# Substitutions in a minibinder against a FeoA domain protein

The target was a FeoA domain protein from Actinomycetes.

Target sequence: MSTTTTEPTPLSLLRRGQRGRVTAVTEERGSQLARRLVDLGLEPGREVLVGRRAPLGDPTTYTVADYCLSLRRREAALVMVEVLA

Starting minibinder: SEEYFYYRLELMFAKLYKLFDEKGYEGSIILIEEDKKDPNKPTIITLKDDKELSDEDIKEVNKIRKKYGASEIKYKFKIGDTYRYVFYKKKQ

A model of the two together, with the target as the first chain:
């Protein structure tokens, strides 16, 4: 039986109401996109609360500090987190 | 209600992202200020540095936002290599 909750998890896999702490943003889709996500506040140590998903399944709203980001799965999948709850 | 308001917002975001993908603005990200202390905090669309929205696409963005009860673009500016389009929340 796997205990994968201690390994970094893509933010895109968390469900509404879960919290994650950013550990890294991957550069699989290019360094510019990764830098942009970090500049928007998705930097190591930042807590992110998973919010509402659009009726069509994408995007999802994420609360970061005192603001929100609407991210598609393709962006959220680049954000690696430690699941907090 | 608050649930209905956010439901409409999520539909609007989905439509905007669909437009961006269709028009070649794949690097677009929508940021929403959610500070209850300042109801005028903006919604901001950020674009990659070499992808300014055309006038026609600005009209399409505003058309989508208007359909869902949101304001039109108030101004745009460039920070570093990113174009930002700023919308203030409606006062009501």

All structures, and every judgment of how a substitution affected binding, were computed rather than measured.

Design 1. I29V shortened Ile29, which lay in the binder's first strand against target Arg36, Leu37 and Leu40. The variant was predicted to lose much affinity relative to the starting design, which remained the baseline. Val29 reached only target Leu40, and binder Glu26 and Asp81 lost their links to target Arg74 and Arg35, respectively. Valine probably underfilled the patch in this background.

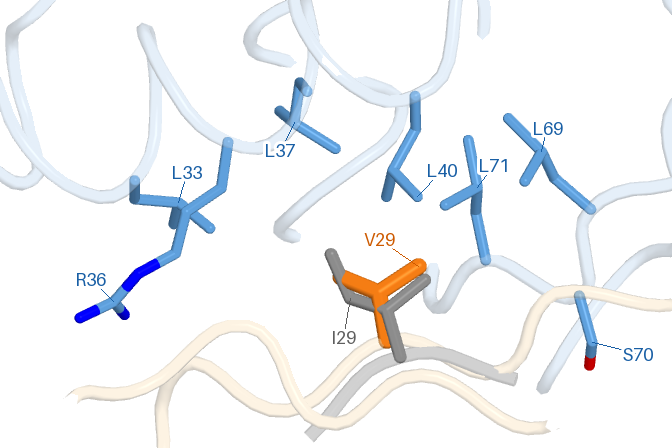
I29V near target Arg36, Leu37 and Leu40, with the old side chain gray, the new one orange and target residues blue. In every panel, a dashed line is a polar contact in that particular model; the discussion ignores those that don't recur across predictions.

Design 2. A14L+T82D changed binder Ala14, in the first helix at the edge of target Ala54, Asp58 and Pro59, and Thr82, which grazed target Arg36 from the fourth strand. Predicted binding trailed the baseline's by a wide margin. The complex could not be modelled reliably, so contacts offered no explanation.

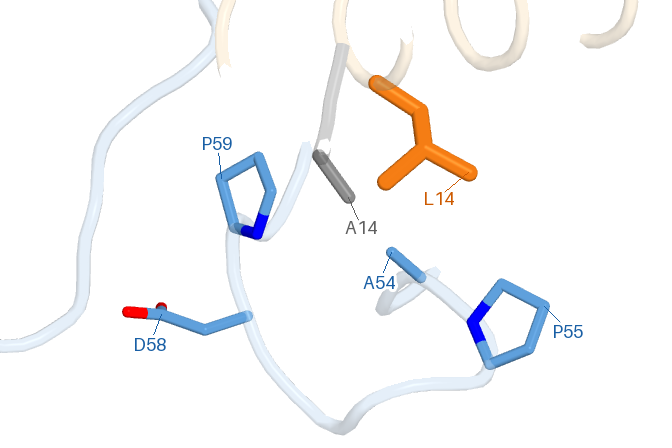
A14L beside target Ala54, Pro55, Asp58 and Pro59.

Design 3. E10Y replaced a glutamate in the binder's first helix that rested on target Arg52 and Ala54 and hydrogen-bonded to Thr61. Under E10Y, computed binding was worse. Tyr10 touched the same residues without the hydrogen bond, and binder Ala14 met target Leu56. Removing a negative charge beside an arginine likely cost more than the ring returned.

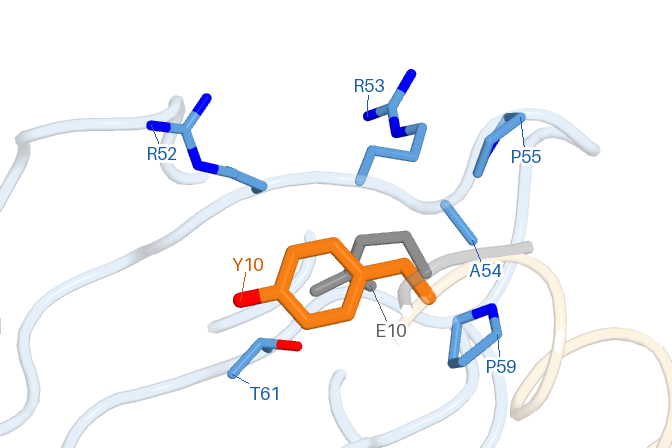
E10Y among target Arg52, Ala54 and Thr61.

Design 4. E10D shortened that same glutamate beside target Arg52, Ala54 and Thr61 while keeping its charge. The mutant was expected to bind more avidly and became the baseline. Asp10 stayed on target Ala54, gave up the Thr61 hydrogen bond and formed a salt bridge with Arg52, which binder Glu3 no longer made. The shorter side chain seemed to place its carboxylate better for the arginine.

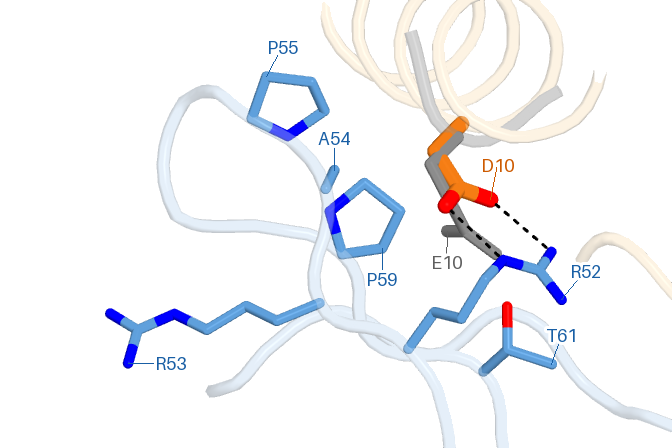
E10D among target Arg52, Ala54 and Thr61.

Design 5. Y17Q+I32W altered the binder's first helix and first strand. Tyr17 had lain against target Pro59, Ser70 and Arg72, hydrogen-bonding to the Ser70 backbone, while Ile32 had touched target Cys68 and paired with its backbone. The prediction classed the mutant as affinity-reducing. Trp32 kept the pairing and added target Thr61 and Ser70, but Gln17 retained only target Arg72. Loss of the tyrosine may have outweighed the added packing, although neither substitution was tested alone.

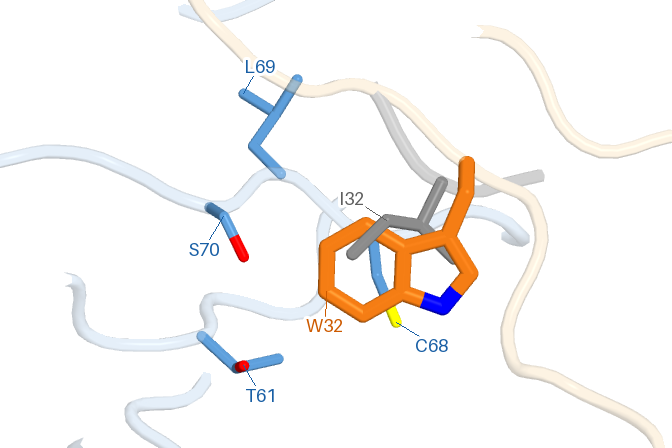
I32W beside target Thr61, Cys68 and Ser70.

Design 6. Y17F removed only the hydroxyl through which binder Tyr17 bonded to the backbone of target Ser70. The computed verdict was a loss. Phe17 kept the ring contacts, but the backbones of binder Glu26 and Ser28 let go of target Arg72. In this background, the hydroxyl may have helped hold the binder's nearby loop against the target.

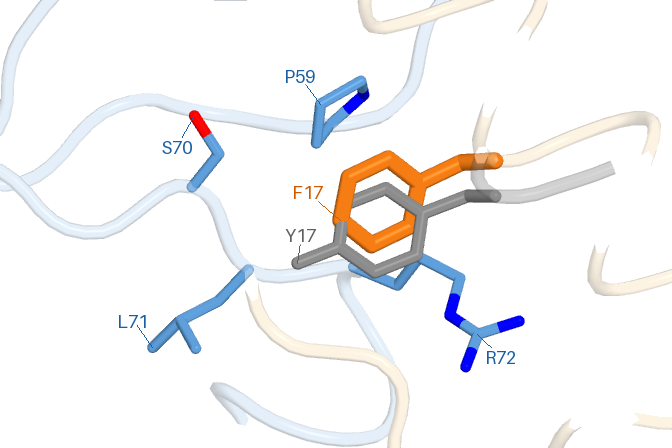
Y17F against target Pro59, Ser70 and Arg72.

Design 7. D10M+L31Y replaced binder Asp10, the partner of target Arg52, and first-strand Leu31, which sat on target Tyr67 and Leu69. The variant was predicted to lose affinity. Met10 spread across target Arg52, Arg53, Ala54, Pro59 and Thr61, while Tyr31 exchanged target Tyr67 for Leu40. Wider contact apparently did not replace the salt bridge, though either substitution could have been responsible.

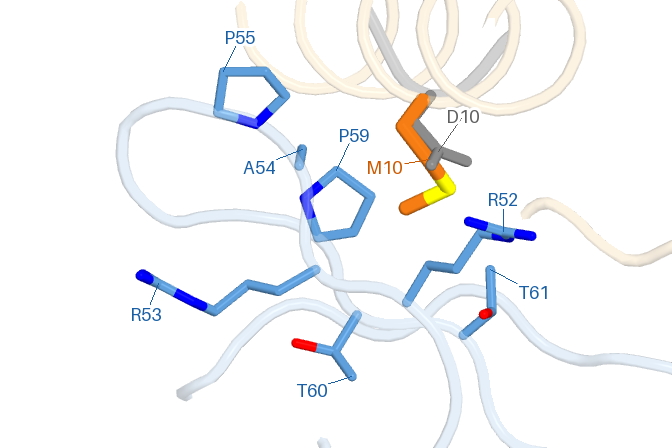
D10M among target Arg52, Arg53, Ala54, Pro59 and Thr61.

Design 8. I30N put a polar side chain in the binder's first strand, where Ile30 had touched target Ser70 and paired with its backbone. Modelled binding fell far behind the baseline's. Asn30 lost the pairing and only brushed the target, and binder Ile29 left target Leu37 and Leu40. Isoleucine favors strands more than asparagine does, so it probably kept this segment aligned.

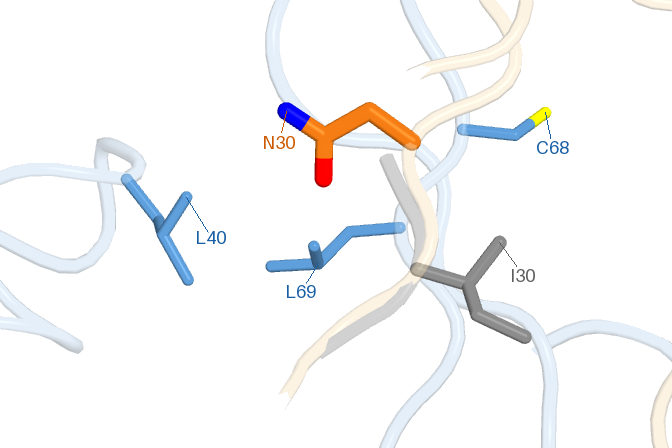
I30N near target Leu40, Cys68 and Leu69, with the old binder laid onto the new pose.

Design 9. D10S+E26V removed the acids of binder Asp10, which bridged to target Arg52, and loop residue Glu26, whose backbone bonded to target Arg72 and Arg74. With this pair, predicted binding was much worse. No dependable pose emerged, so the loss of negative charge facing these arginines was only a plausible cause.

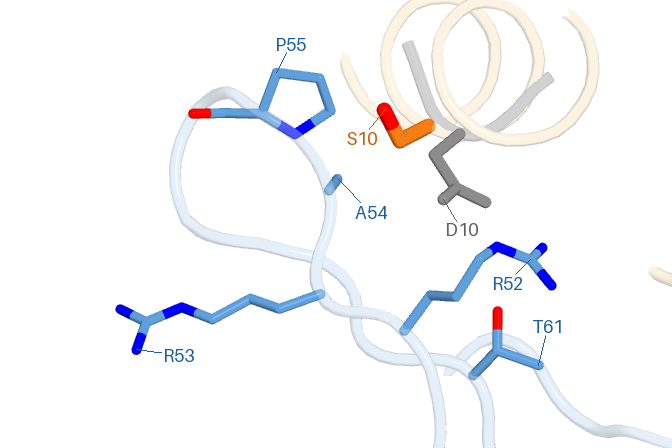
D10S near target Arg52, Ala54 and Thr61, with the variant laid onto the earlier design's pose.

Design 10. E26D+K48Q shortened binder Glu26, beside target Arg72 and Arg74, and neutralized second-strand Lys48, which leaned on target Arg36. The mutant was expected to bind far more avidly, and both substitutions joined E10D in the baseline. Asp26 kept its backbone bonds and added a salt bridge to target Arg74, while Gln48 settled on target Leu40. Binder Ser28 gained a side-chain hydrogen bond to target Arg72, and binder Ile32 reached target Ser70. Better charge pairing and less repulsion near target Arg36 may both have contributed, but their effects were not separated.

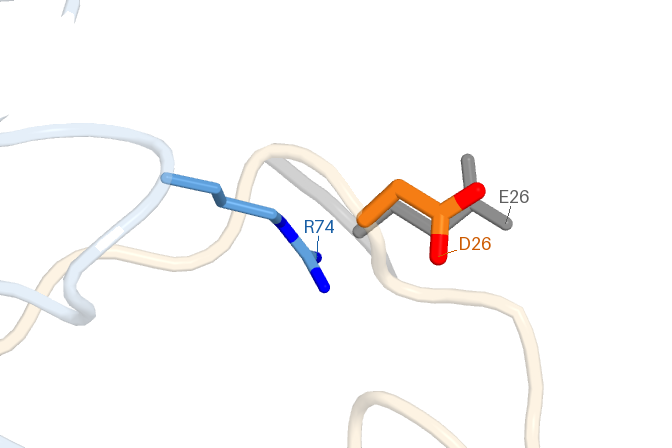
E26D beside target Arg74.

Design 11. Y17F again removed the binder hydroxyl that bonded to target Ser70, now from the updated baseline. The prediction classed it as roughly affinity-neutral, and Tyr17 was kept. Phe17 held the ring contacts, and this time the binder loop kept its backbone bonds to target Arg72, though not to Arg74. A better-anchored loop may have made the hydroxyl dispensable.

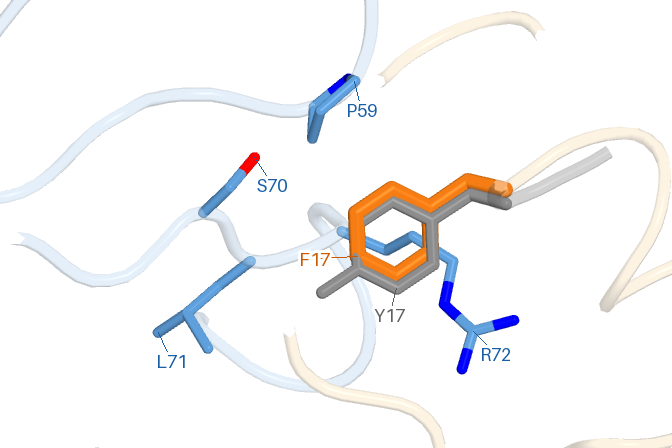
Y17F against target Pro59, Ser70 and Arg72.

Design 12. R8K+I29V changed the binder's first-helix Arg8, which had no lasting target contact, and Ile29, which lay on target Leu37 and Leu40. The computed verdict was about neutral, and the baseline stood. Lys8 stayed off the target, and Val29 again reached only target Leu40. Unlike in design 1, no other contacts were lost, suggesting that the revised interface tolerated valine, although a contribution from R8K could not be excluded.

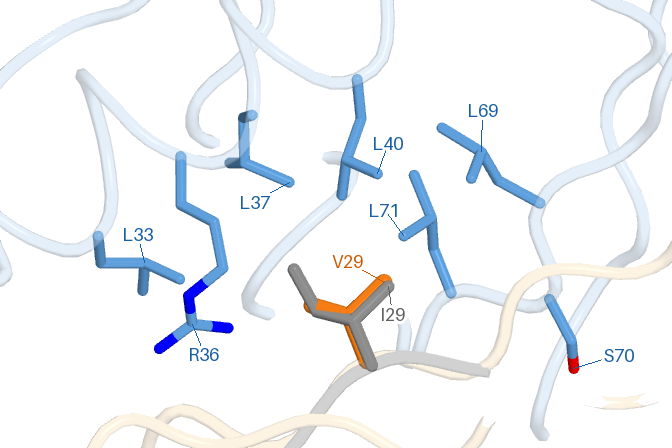
I29V near target Leu37 and Leu40.

Design 13. D10F+A14I made the binder's first helix more hydrophobic, replacing Asp10, on target Arg52 and Ala54, and Ala14, which skimmed target Ala54, Asp58 and Pro59. The variant was predicted to lose a great deal of affinity. Phe10 touched target Arg52, Ala54 and Thr61, and Ile14 met target Ala54. The missing salt bridge was a likely cause, perhaps compounded by bulk at position 14.

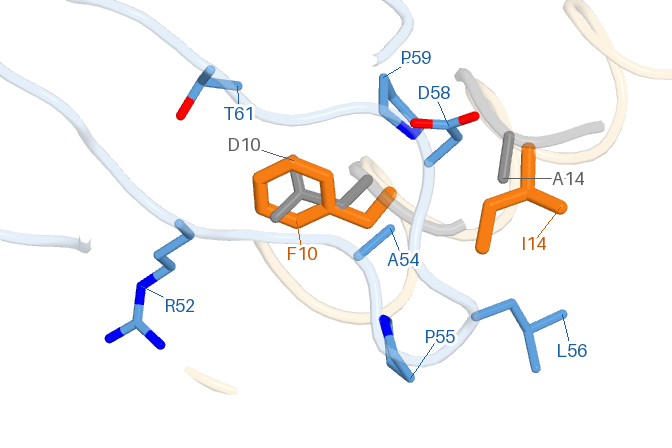
D10F+A14I near target Arg52, Ala54, Pro59 and Thr61.

Design 14. G27W+D49W replaced binder residues that held target Arg36, loop Gly27 through its backbone and second-strand Asp49 through a salt bridge. Predicted binding trailed that of the baseline. Trp27 lay on target Leu33 and Arg36, but Trp49 found no stable partner, and the binder loop lost its backbone bonds to target Arg72 and Arg74. A distorted loop, the lost charge or both could have accounted for this.

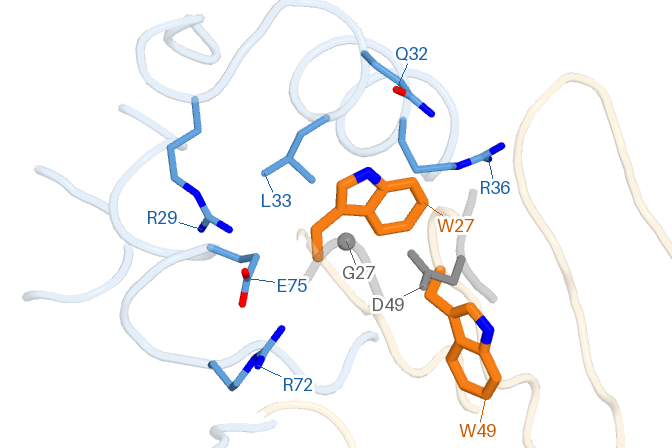
G27W+D49W near target Leu33, Arg36 and Arg72.

Design 15. D21L+D81P changed the binder's first-helix Asp21, salt-bridged to target Arg72 and Arg74, and loop Asp81, in faint contact with target Gln32. Under these substitutions, modelled binding was far worse. Leu21 scarcely reached the arginines, Pro81 grazed target Arg35, and the binder shifted on the target. Asp21 had probably served as an anchor, though the proline may also have done harm.

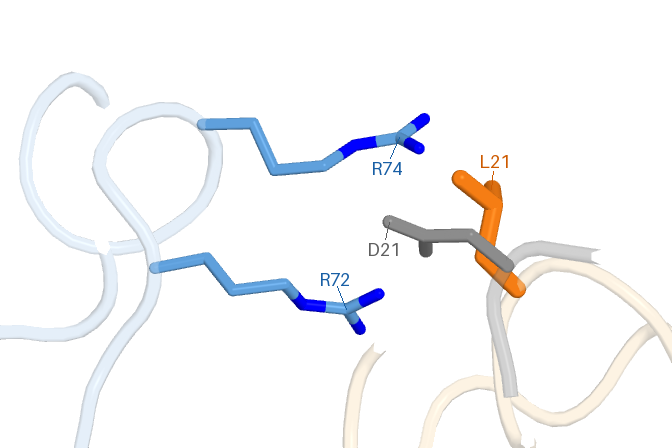
D21L beside target Arg72 and Arg74.

Design 16. S28A removed the hydroxyl of binder loop residue Ser28, which bonded to target Arg72 through both side chain and backbone. The mutant was expected to bind less avidly than the baseline. Ala28 kept only the backbone bond, and binder Thr82 left target Arg36. The hydroxyl therefore appeared to be a useful part of the hold on target Arg72.

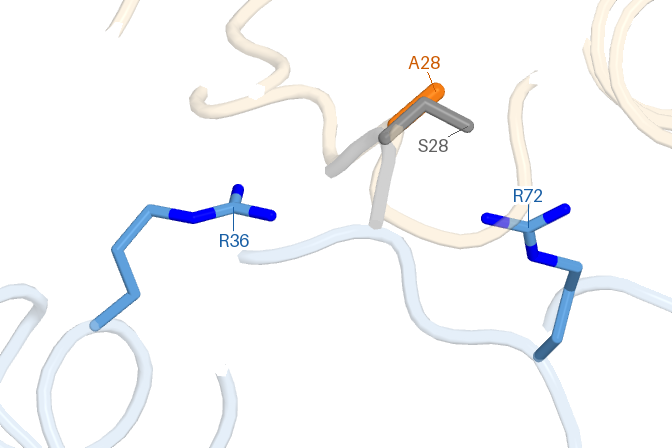
S28A near target Arg36 and Arg72.

Design 17. L9W enlarged Leu9, which only just reached target Arg52 from the binder's first helix. The prediction classed it as affinity-reducing. Trp9 made no persistent contact, binder Phe13 and Ile32 came off target Ser70, and binder Asp49 lost its bridge to target Arg36. The effect seemed indirect, and the local contacts did not explain it.

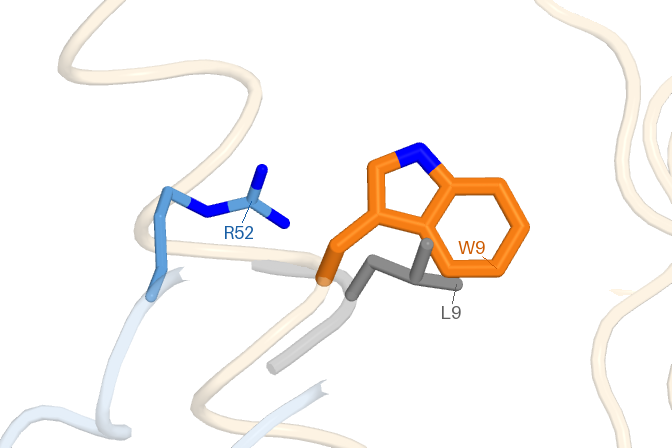
L9W beside target Arg52.

Design 18. D49N+D50K replaced binder Asp49, paired with target Arg36, and the adjoining loop's Asp50, loosely beside target Gln32 and Arg36. The computed verdict was a loss. Asn49 disengaged, while Lys50 hydrogen-bonded to target Gln32 and lay against Arg36. Trading negative charge for positive next to an arginine likely outweighed these new contacts.

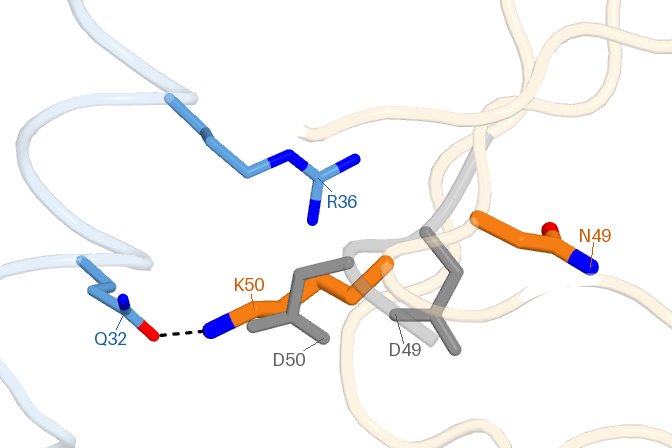
D49N+D50K near target Gln32 and Arg36.

The best design overall was design 10, which carried E10D+E26D+K48Q. It was predicted to bind far better than the starting minibinder, with a confidently modelled interface.

Final sequence: SEEYFYYRLDLMFAKLYKLFDEKGYDGSIILIEEDKKDPNKPTIITLQDDKELSDEDIKEVNKIRKKYGASEIKYKFKIGDTYRYVFYKKKQ

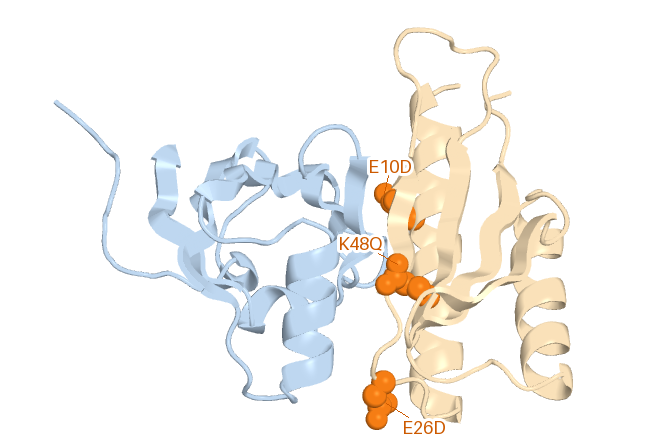
The final complex, with the target pale blue, the binder pale orange and the side chains changed by E10D+E26D+K48Q as orange spheres.

The predictions favored short acidic side chains facing the target's arginines: binder Asp10 for target Arg52, binder Asp21 and Asp26 for the target's Arg72 and Arg74 region, and binder Asp49 for target Arg36. They also favored the hydroxyl of binder Ser28, and the best design had a neutral glutamine at position 48. Among these, only positions 10 and 28 were tested individually.

At the center, the favored binder paired its first strand with target Cys68 and Ser70 through Ile32 and Ile30, where a hydrophobic, strand-forming residue at 30 appeared especially important. Binder Ile29 and Leu31 covered target Leu37, Leu40, Tyr67 and Leu69, and an aromatic ring at binder position 17 covered target Pro59, Ser70 and Arg72. Valine at 29 and phenylalanine at 17 were tolerated only in the final background.

The predictions argued against removing the binder's interface acids, placing asparagine at 30, or adding bulk at 9 and 10, and less certainly at 14 and 27. Larger side chains often touched more of the target without improving predicted binding.